A glutamate stands just beyond a run of alanines on the helical surface of phosphoribosyl-ATP pyrophosphohydrolase, the target of an 80-residue minibinder.

The target's sequence is MSDTLQNTAEWFRQASPTPSAQNLSTQMGVHFEEVREMILELTPRTPEADVILKAANAALENLQALLKRDATAIGVHPGDHKLFLDSLCDQIVTATGVGTFFGMDVPGAMAEVNASNWSKFVDGKPIRDPDTQKILKGPDYFKPDLTKYLPQ

The binder starts as MSLEEMAREAEEILEDLRRAALSPDISQETFNFAAAAYLFKALRYAKEAKDRGDREAVERFKEIADKLREAAEEYDRLRQ

Folding the sequences together gives this model.
């Protein structure tokens, strides 16, 4: 049985083997972008909930933009690294919990997302656009289909 | 993200704030949160337009930021 979390960590080590300070700051920004995408899938049932969701999305967009643009603006004090790691683990735990309470097969979905991410690489290595340095989708890339992991 | 898409989003947050200002179901704390978040977003779009050298877009985003501030000031006046 493959360890999906281990394989995801290895994927990032292959994608950015010597991450810069800007790479780290940008990765935190991308993480908040995923939270915003989850917010956009929530349906407000009251006018105040609707305003809160929209404002939270805008505030996180502002934070995401700062993190992606300026690696010097936000950091993690070395004395707080243990607490920061604990917070990252809690985000993985609580995200799994949300999906599980919806009756979703989160472990199965993560395995498919992981396989899709690795399918971007050629021979286990990233291919980058020479102009933008973005990771390109290799010829065997497939988009994940999460339909079969939804509750029956 | 294109400046056209940014303009569309900036107009949307202005309309959202104006609608929130008129709603009796929105608390002052929630309104203040939205007003602050939307204003920062509009100003960030103005800076992006400036960085891309589009003077008309800069003025458009600054105008939207001014209107967001005006909506927030009017809300405060009506609730006092």
């Amino acid at each position: 049985m493959s360890d999906t979390l281990q394989n995801t960590a290895e994927w990032f080590r292959q994608a950015s083997p010597t991450p810069s300070a800007q790479n780290l700051s940008t990765q935190m920004g991308v993480h908040f972008e995923e939270v915003r995408e989850m917010i956009l899938e929530l349906t407000p049932r009251t006018p105040e909930a609707d305003v809160i969701l929209k404002a939270a999305n805008a505030a996180l967009e502002n934070l995401q933009a700062l993190l992606k643009r300026d690696a010097t603006a936000i950091g993690v004090h070395p004395g707080d690294h243990k607490l920061f790691l604990d917070s990252l683990c809690d985000q993985i735990v609580t995200a799994t919990g949300v999906g599980t309470f919806f009756g979703m097969d989160v472990p199965g979905a993560m395995a498919e997302v992981n396989a899709s991410n690795w399918s971007k690489f050629v021979d286990g290595k990233p291919i980058r656009d020479p102009d933008t340095q973005k990771i390109l989708k290799g010829p065997d890339y497939f988009k994940p289909d999460l339909t079969k992991y939804l509750p029956q | 993200m294109s400046l056209e898409e940014m303009a569309r989003e900036a107009e949307e947050i202005l309309e959202d704030l104006r609608r929130a200002a008129l709603s009796p179901d929105i608390s002052q704390e929630t309104f203040n949160f939205a007003a602050a978040a939307y204003l920062f977003k509009a100003l960030r779009y103005a800076k992006e337009a400036k960085d891309r050298g589009d003077r008309e877009a800069v003025e458009r985003f600054k105008e939207i930021a001014d209107k967001l501030r005006e909506a927030a000031e009017e809300y405060d006046r009506l609730r006092q």

That glutamate is the target's Glu61, and the surrounding site stretches from Pro47 to Arg69. The binder meets it with its first two helices and the loop between them. All structures here are computed, and every effect on binding is a judgment drawn from a modelled interface rather than a measurement.

What comes of asparagine in place of the binder's Ser23, a loop residue with no lasting target contact? The mutation is predicted to be neutral and is set aside. Asparagine just grazes the target's Pro47, while the binder's Asp25 loses its contact with that proline, so there may be little net gain.

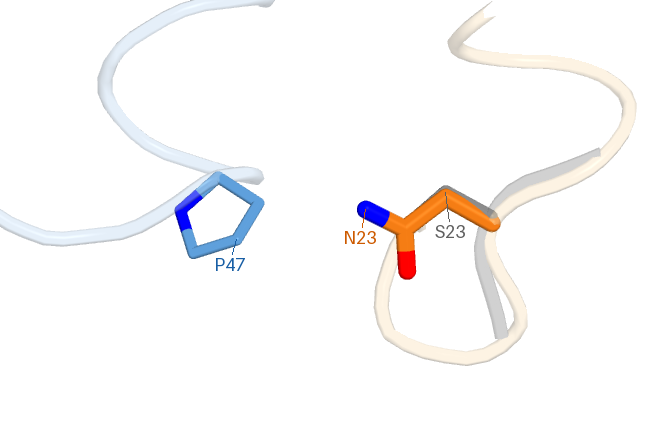
Asparagine in place of Ser23 near the target's Pro47, with the old side chain gray, the new one orange and target residues blue. Only one of the repeated predictions is pictured each time, with dashes for its possible hydrogen bonds; the discussion ignores those that don't recur across predictions.

The binder's Tyr45, in the second helix, hydrogen-bonds to the target's Glu61. How does asparagine fare there? It is predicted to be deleterious, and tyrosine stays. The variant cannot be placed reliably on the target. Asparagine can donate hydrogen bonds too, but is probably too short to reach the glutamate.

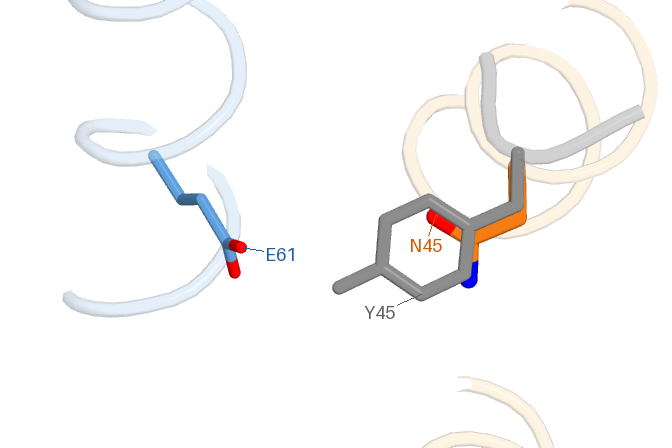
Asparagine in place of Tyr45, with the target's Glu61.

What about glutamine in place of the binder's Ile26, which rests against the target's Pro47, Glu48 and Val51 from the loop? The predicted effect is deleterious, so isoleucine remains. No dependable binding arrangement emerges, perhaps because a polar amide makes a poor cover for the hydrocarbon of proline and valine.

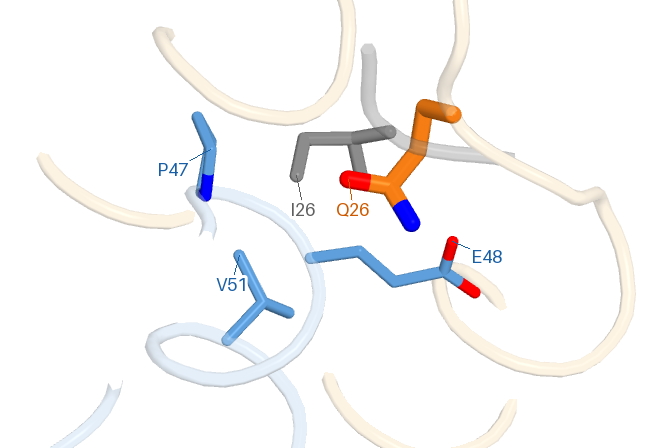
Glutamine in place of Ile26, with the target's Pro47, Glu48 and Val51.

The binder's Phe40, in the second helix, only brushes the target's Asn62. What does threonine do in its place? This mutation is predicted to be beneficial and gives the best design so far. Threonine settles against Asn62, and a small, polar side chain plausibly suits that amide better than a bulky ring.

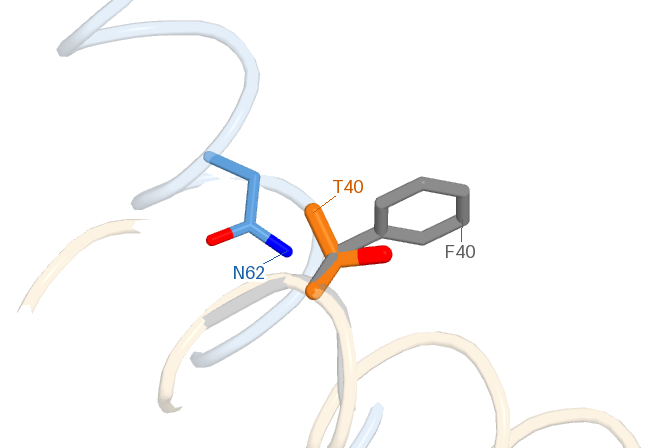
Threonine in place of Phe40, with the target's Asn62.

What follows from glutamate in place of the binder's Asp25, which leans on the target's Pro47? The change is predicted to be neutral and is not adopted. Glutamate keeps the same charge and the same contact, so the extra length seems to matter little.

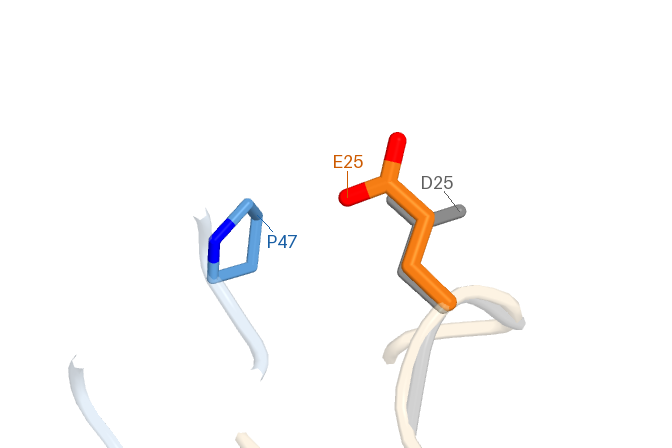
Glutamate in place of Asp25, with the target's Pro47.

How does that glutamate in place of Asp25 fare alongside phenylalanine in place of Tyr38 and leucine in place of Glu74? The binder's Tyr38 lies over the target's Lys54, Ala55 and Ala58, while its Glu74, in the third helix, makes no steady contact. The combination is predicted to be beneficial, and all three are carried forward.

Their contacts are unchanged. Dropping the tyrosine hydroxyl may suit the nonpolar patch, and leucine may steady the helix. Glu25 made little difference alone, which points toward the other two without separating them.

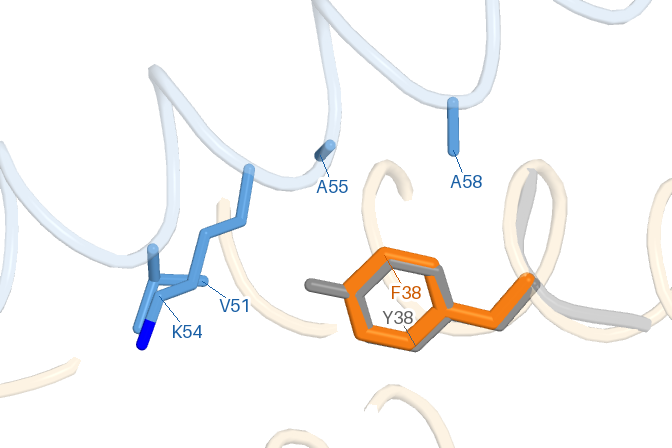
Phenylalanine in place of Tyr38, with the target's Val51, Lys54, Ala55 and Ala58.

The binder's Glu9, in the first helix, sits near the like-charged Glu61 of the target, and its loop residue Ser27 hydrogen-bonds to the target's Glu48. What happens with glutamine in place of Glu9 and phenylalanine in place of Ser27? The pair is predicted to be strongly deleterious and is discarded. The binder's position becomes uncertain. Losing the serine hydroxyl could outweigh any relief of repulsion, though neither mutation is tested alone.

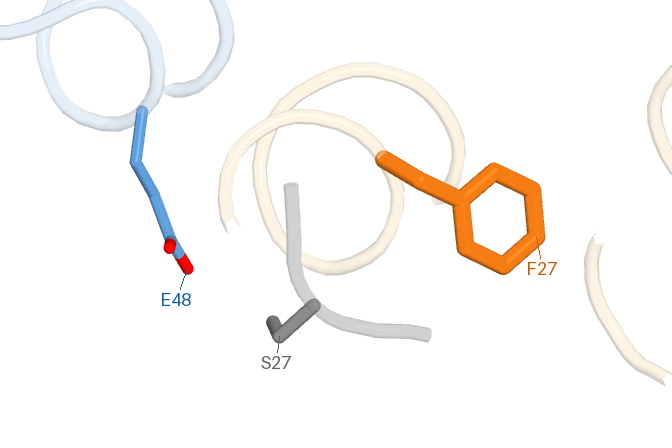
Phenylalanine in place of Ser27, laid onto the earlier design's pose, with the target's Glu48.

In the binder's second helix, Ala34 lightly contacts the target's Val51 and Ala55, Ala37 nestles against Ala55 and Ala59 with a backbone hydrogen bond to Asn62, and Phe38 covers Lys54, Ala55 and Ala58. What if lysine, isoleucine and glycine take their respective places? The prediction is strongly deleterious, and none is kept. No trustworthy complex results. Larger residues may crowd the closely approaching helices, while glycine removes the ring and may loosen the helix, but their shares are unknown.

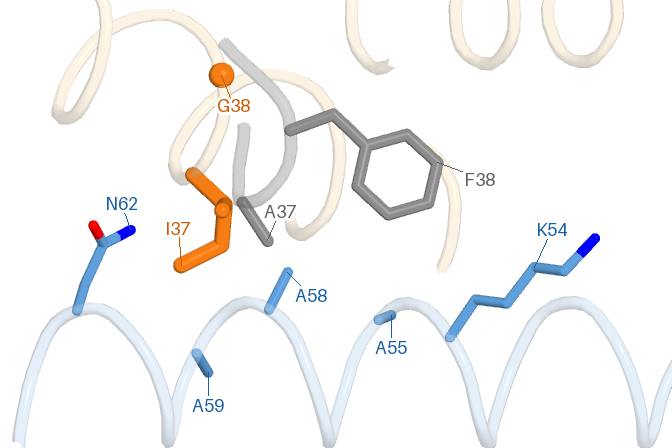
Isoleucine in place of Ala37 and glycine in place of Phe38, with the target's Lys54, Ala55, Ala58, Ala59 and Asn62.

What results from glutamate in place of the binder's Phe38, methionine in place of Lys41 and lysine in place of Arg44? Phe38 covers the alanine patch, Lys41 and Arg44 both form salt bridges with the target's Glu61, and Arg44 also hydrogen-bonds to Asn62 and touches Ala65. This variant is predicted to be strongly deleterious and is dropped. Its docking is unresolved. A charge over nonpolar surface, the loss of a partner for Glu61 and the absence of arginine's broad hydrogen-bonding tip could each contribute.

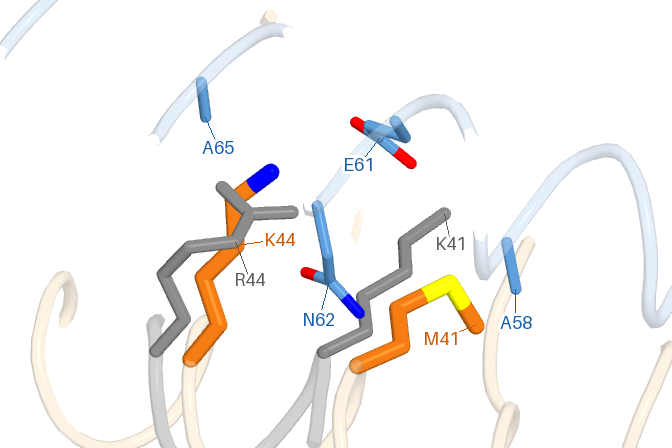
Lysine in place of Arg44 and methionine in place of Lys41, with the target's Ala58, Glu61, Asn62 and Ala65.

The binder's Phe31, in the second helix, has no sustained contact with the target. What is the effect of methionine there? It is predicted to be beneficial and joins the best design so far. Methionine does not engage the target either, so the contacts leave this gain unexplained.

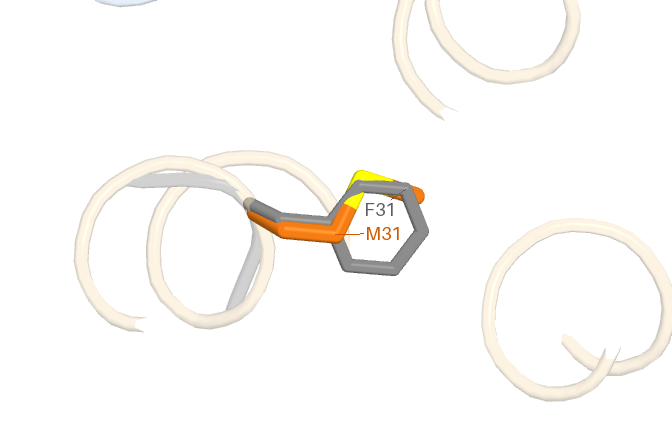
Methionine in place of Phe31, with no target residue close enough to be drawn.

How does the binder respond to asparagine in place of Ser23 together with glutamate in place of its third-helix Arg55, when neither old residue steadily touches the target? Together they are predicted to be beneficial, and both are retained. Asn23 skims the target's Pro47, the binder's Glu55 stays clear, and its Ile26 loses contact with the target's Glu48. The earlier neutral result for Asn23 hints at a role for Glu55, but that was in a different design, and the contacts offer no clear cause.

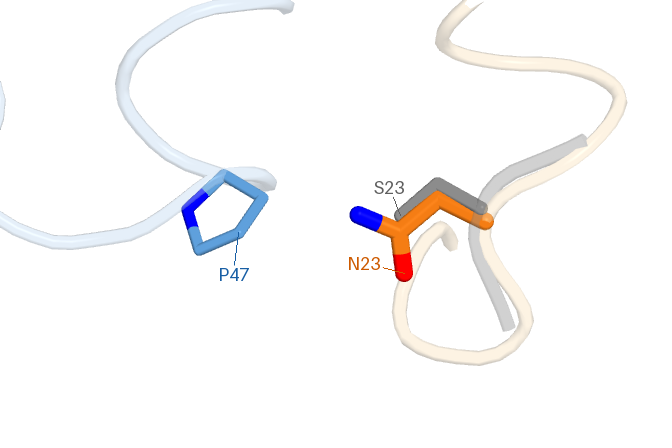
Asparagine in place of Ser23, with the target's Pro47.

What about isoleucine in place of the binder's Thr40, which rests against the target's Asn62? A deleterious effect is predicted, and threonine stays. Isoleucine still touches Asn62 and shares threonine's branched shape. Since phenylalanine also trails threonine, smaller size or polarity is the likely preference here.

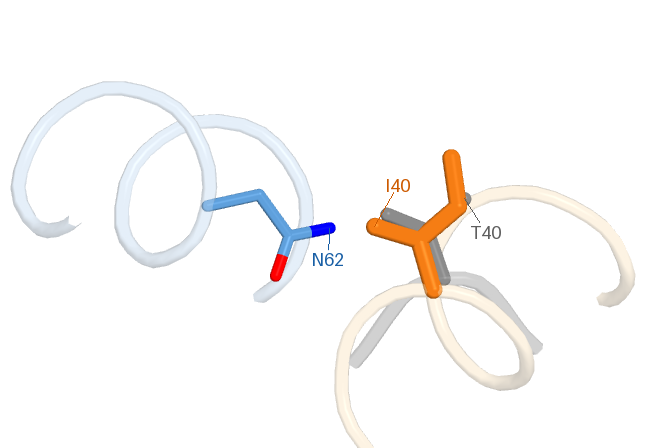
Isoleucine in place of Thr40, with the target's Asn62.

The binder's Gln28, at the start of the second helix, makes no regular target contact. How does proline do in its place? It is predicted to be neutral and is not taken up. Proline also stays off the target, and is probably tolerated because a helix's first turn needs no hydrogen bond from its backbone nitrogen.

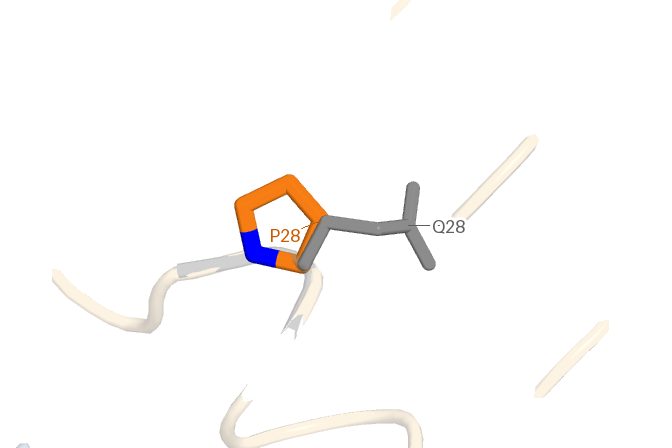
Proline in place of Gln28, with no target residue close enough to be drawn.

What comes of methionine in place of the binder's Ala20 with tryptophan in place of its Asp51? Ala20, in the first helix, grazes the target's Val51, and Asp51, in the second, forms a salt bridge with the target's Arg69. The two are predicted to be strongly deleterious and are left behind.

Methionine presses against Val51, but tryptophan makes no stable contact. The binder's Thr30 also loses the target's Ile52, and its Phe38 loses Ala55. The missing salt bridge, a wedging effect of methionine or both could be responsible.

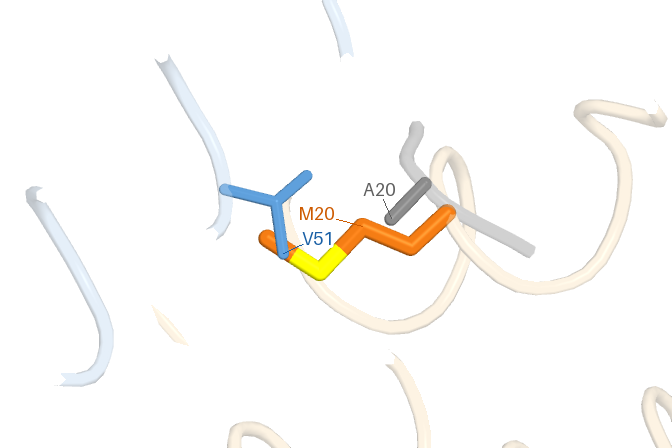
Methionine in place of Ala20, with the target's Val51.

The binder's own Glu48, in the second helix, holds no steady target contact. What does arginine do there? The mutation is predicted to be strongly deleterious and is rejected. Arginine finds no partner, although the binder's Ile26 regains the target's Glu48. Direct contacts do not explain the loss, but a positive charge might repel the target's nearby Arg69.

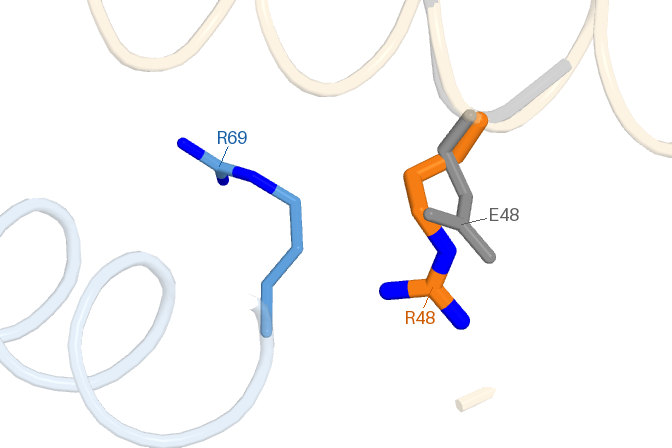
Arginine in place of the binder's Glu48, with the target's Arg69.

What follows from serine in place of the binder's Ala57, a third-helix residue outside the interface? The predicted effect is neutral, and alanine is kept. Serine likewise makes no target contact, and so small a change presumably leaves the binding face undisturbed.

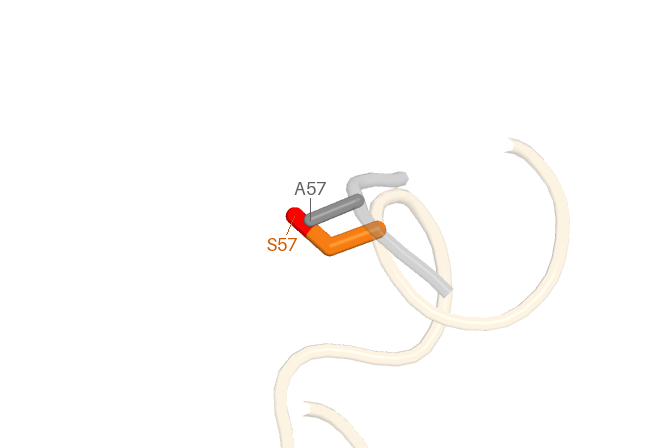
Serine in place of Ala57, with no target residue close enough to be drawn.

How does methionine fare in place of the binder's Phe38, which spans the target's Lys54, Ala55 and Ala58? It is predicted to be strongly deleterious, so phenylalanine remains. Methionine holds only Lys54, and the binder's Ala37 loses the target's Ala55 as well. This shallow patch appears to need a broad ring, such as phenylalanine or tyrosine, beyond mere hydrophobicity.

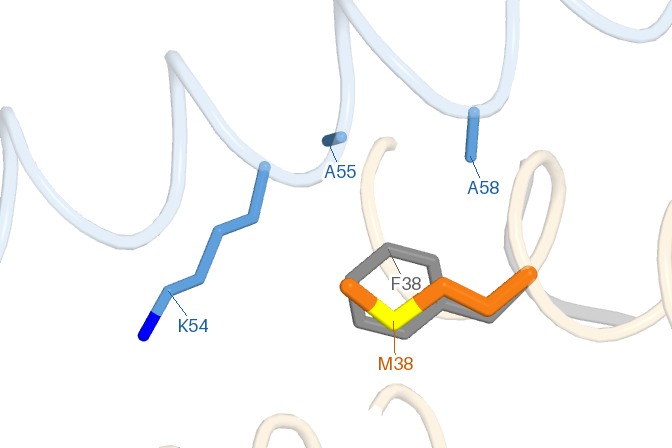
Methionine in place of Phe38, with the target's Lys54, Ala55 and Ala58.

What about histidine in place of the binder's Lys41, which lies along the target's Glu61 and pairs with its charge? The prediction is strongly deleterious, and lysine is retained. Histidine still touches Glu61 and adds a hydrogen bond to Asn62, while the binder's Ile26 regains the target's Glu48. The salt bridge is gone, however, and a mostly uncharged ring probably cannot make up for it.

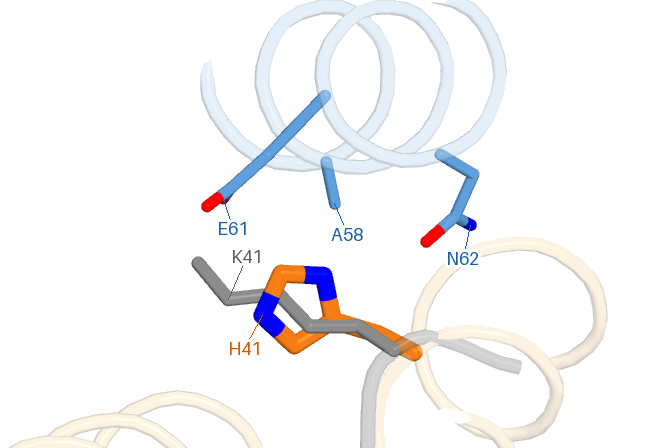
Histidine in place of Lys41, with the target's Ala58, Glu61 and Asn62.

The best design overall carries Asn23, Glu25, Met31, Phe38, Thr40, Glu55 and Leu74. Its interface is confidently modelled, and it is predicted to bind far better than the starting design.

Its sequence is MSLEEMAREAEEILEDLRRAALNPEISQETMNFAAAAFLTKALRYAKEAKDRGDEEAVERFKEIADKLREAAELYDRLRQ

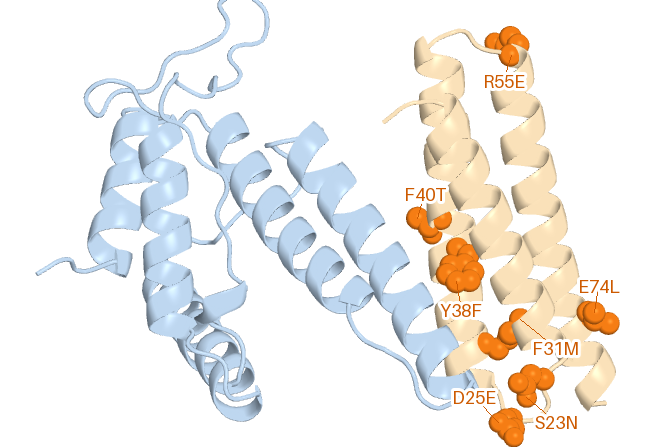
The whole final complex, with the target pale blue, the binder pale orange and side chains that differ from the start as orange spheres.

For this target, the predictions favor a close nonpolar fit flanked by polar partners. The binder's Ile26 covers the target's Pro47 and Val51, while Phe33, the small Ala37 and the aromatic Phe38 cover the alanines. Beside the target's Asn62, a small polar residue such as Thr40 is preferred. The target's Glu61 is best served by the positive Lys41 and Arg44 and the long hydrogen-bond donor Tyr45. Toward the edges, the binder's Ser27 and Thr30 hydrogen-bond to the target's Glu48, and its Asp16 and Asp51 pair with Lys54 and Arg69, although none of these is tested alone.

The predictions argue against a polar amide at binder position 26, losing the ring at 38, bulky hydrophobes at 40, losing the charge at 41, shortening 45 and a positive charge at 48. Added bulk at 20, 34 or 37 is suspect, but only on evidence from combined mutations.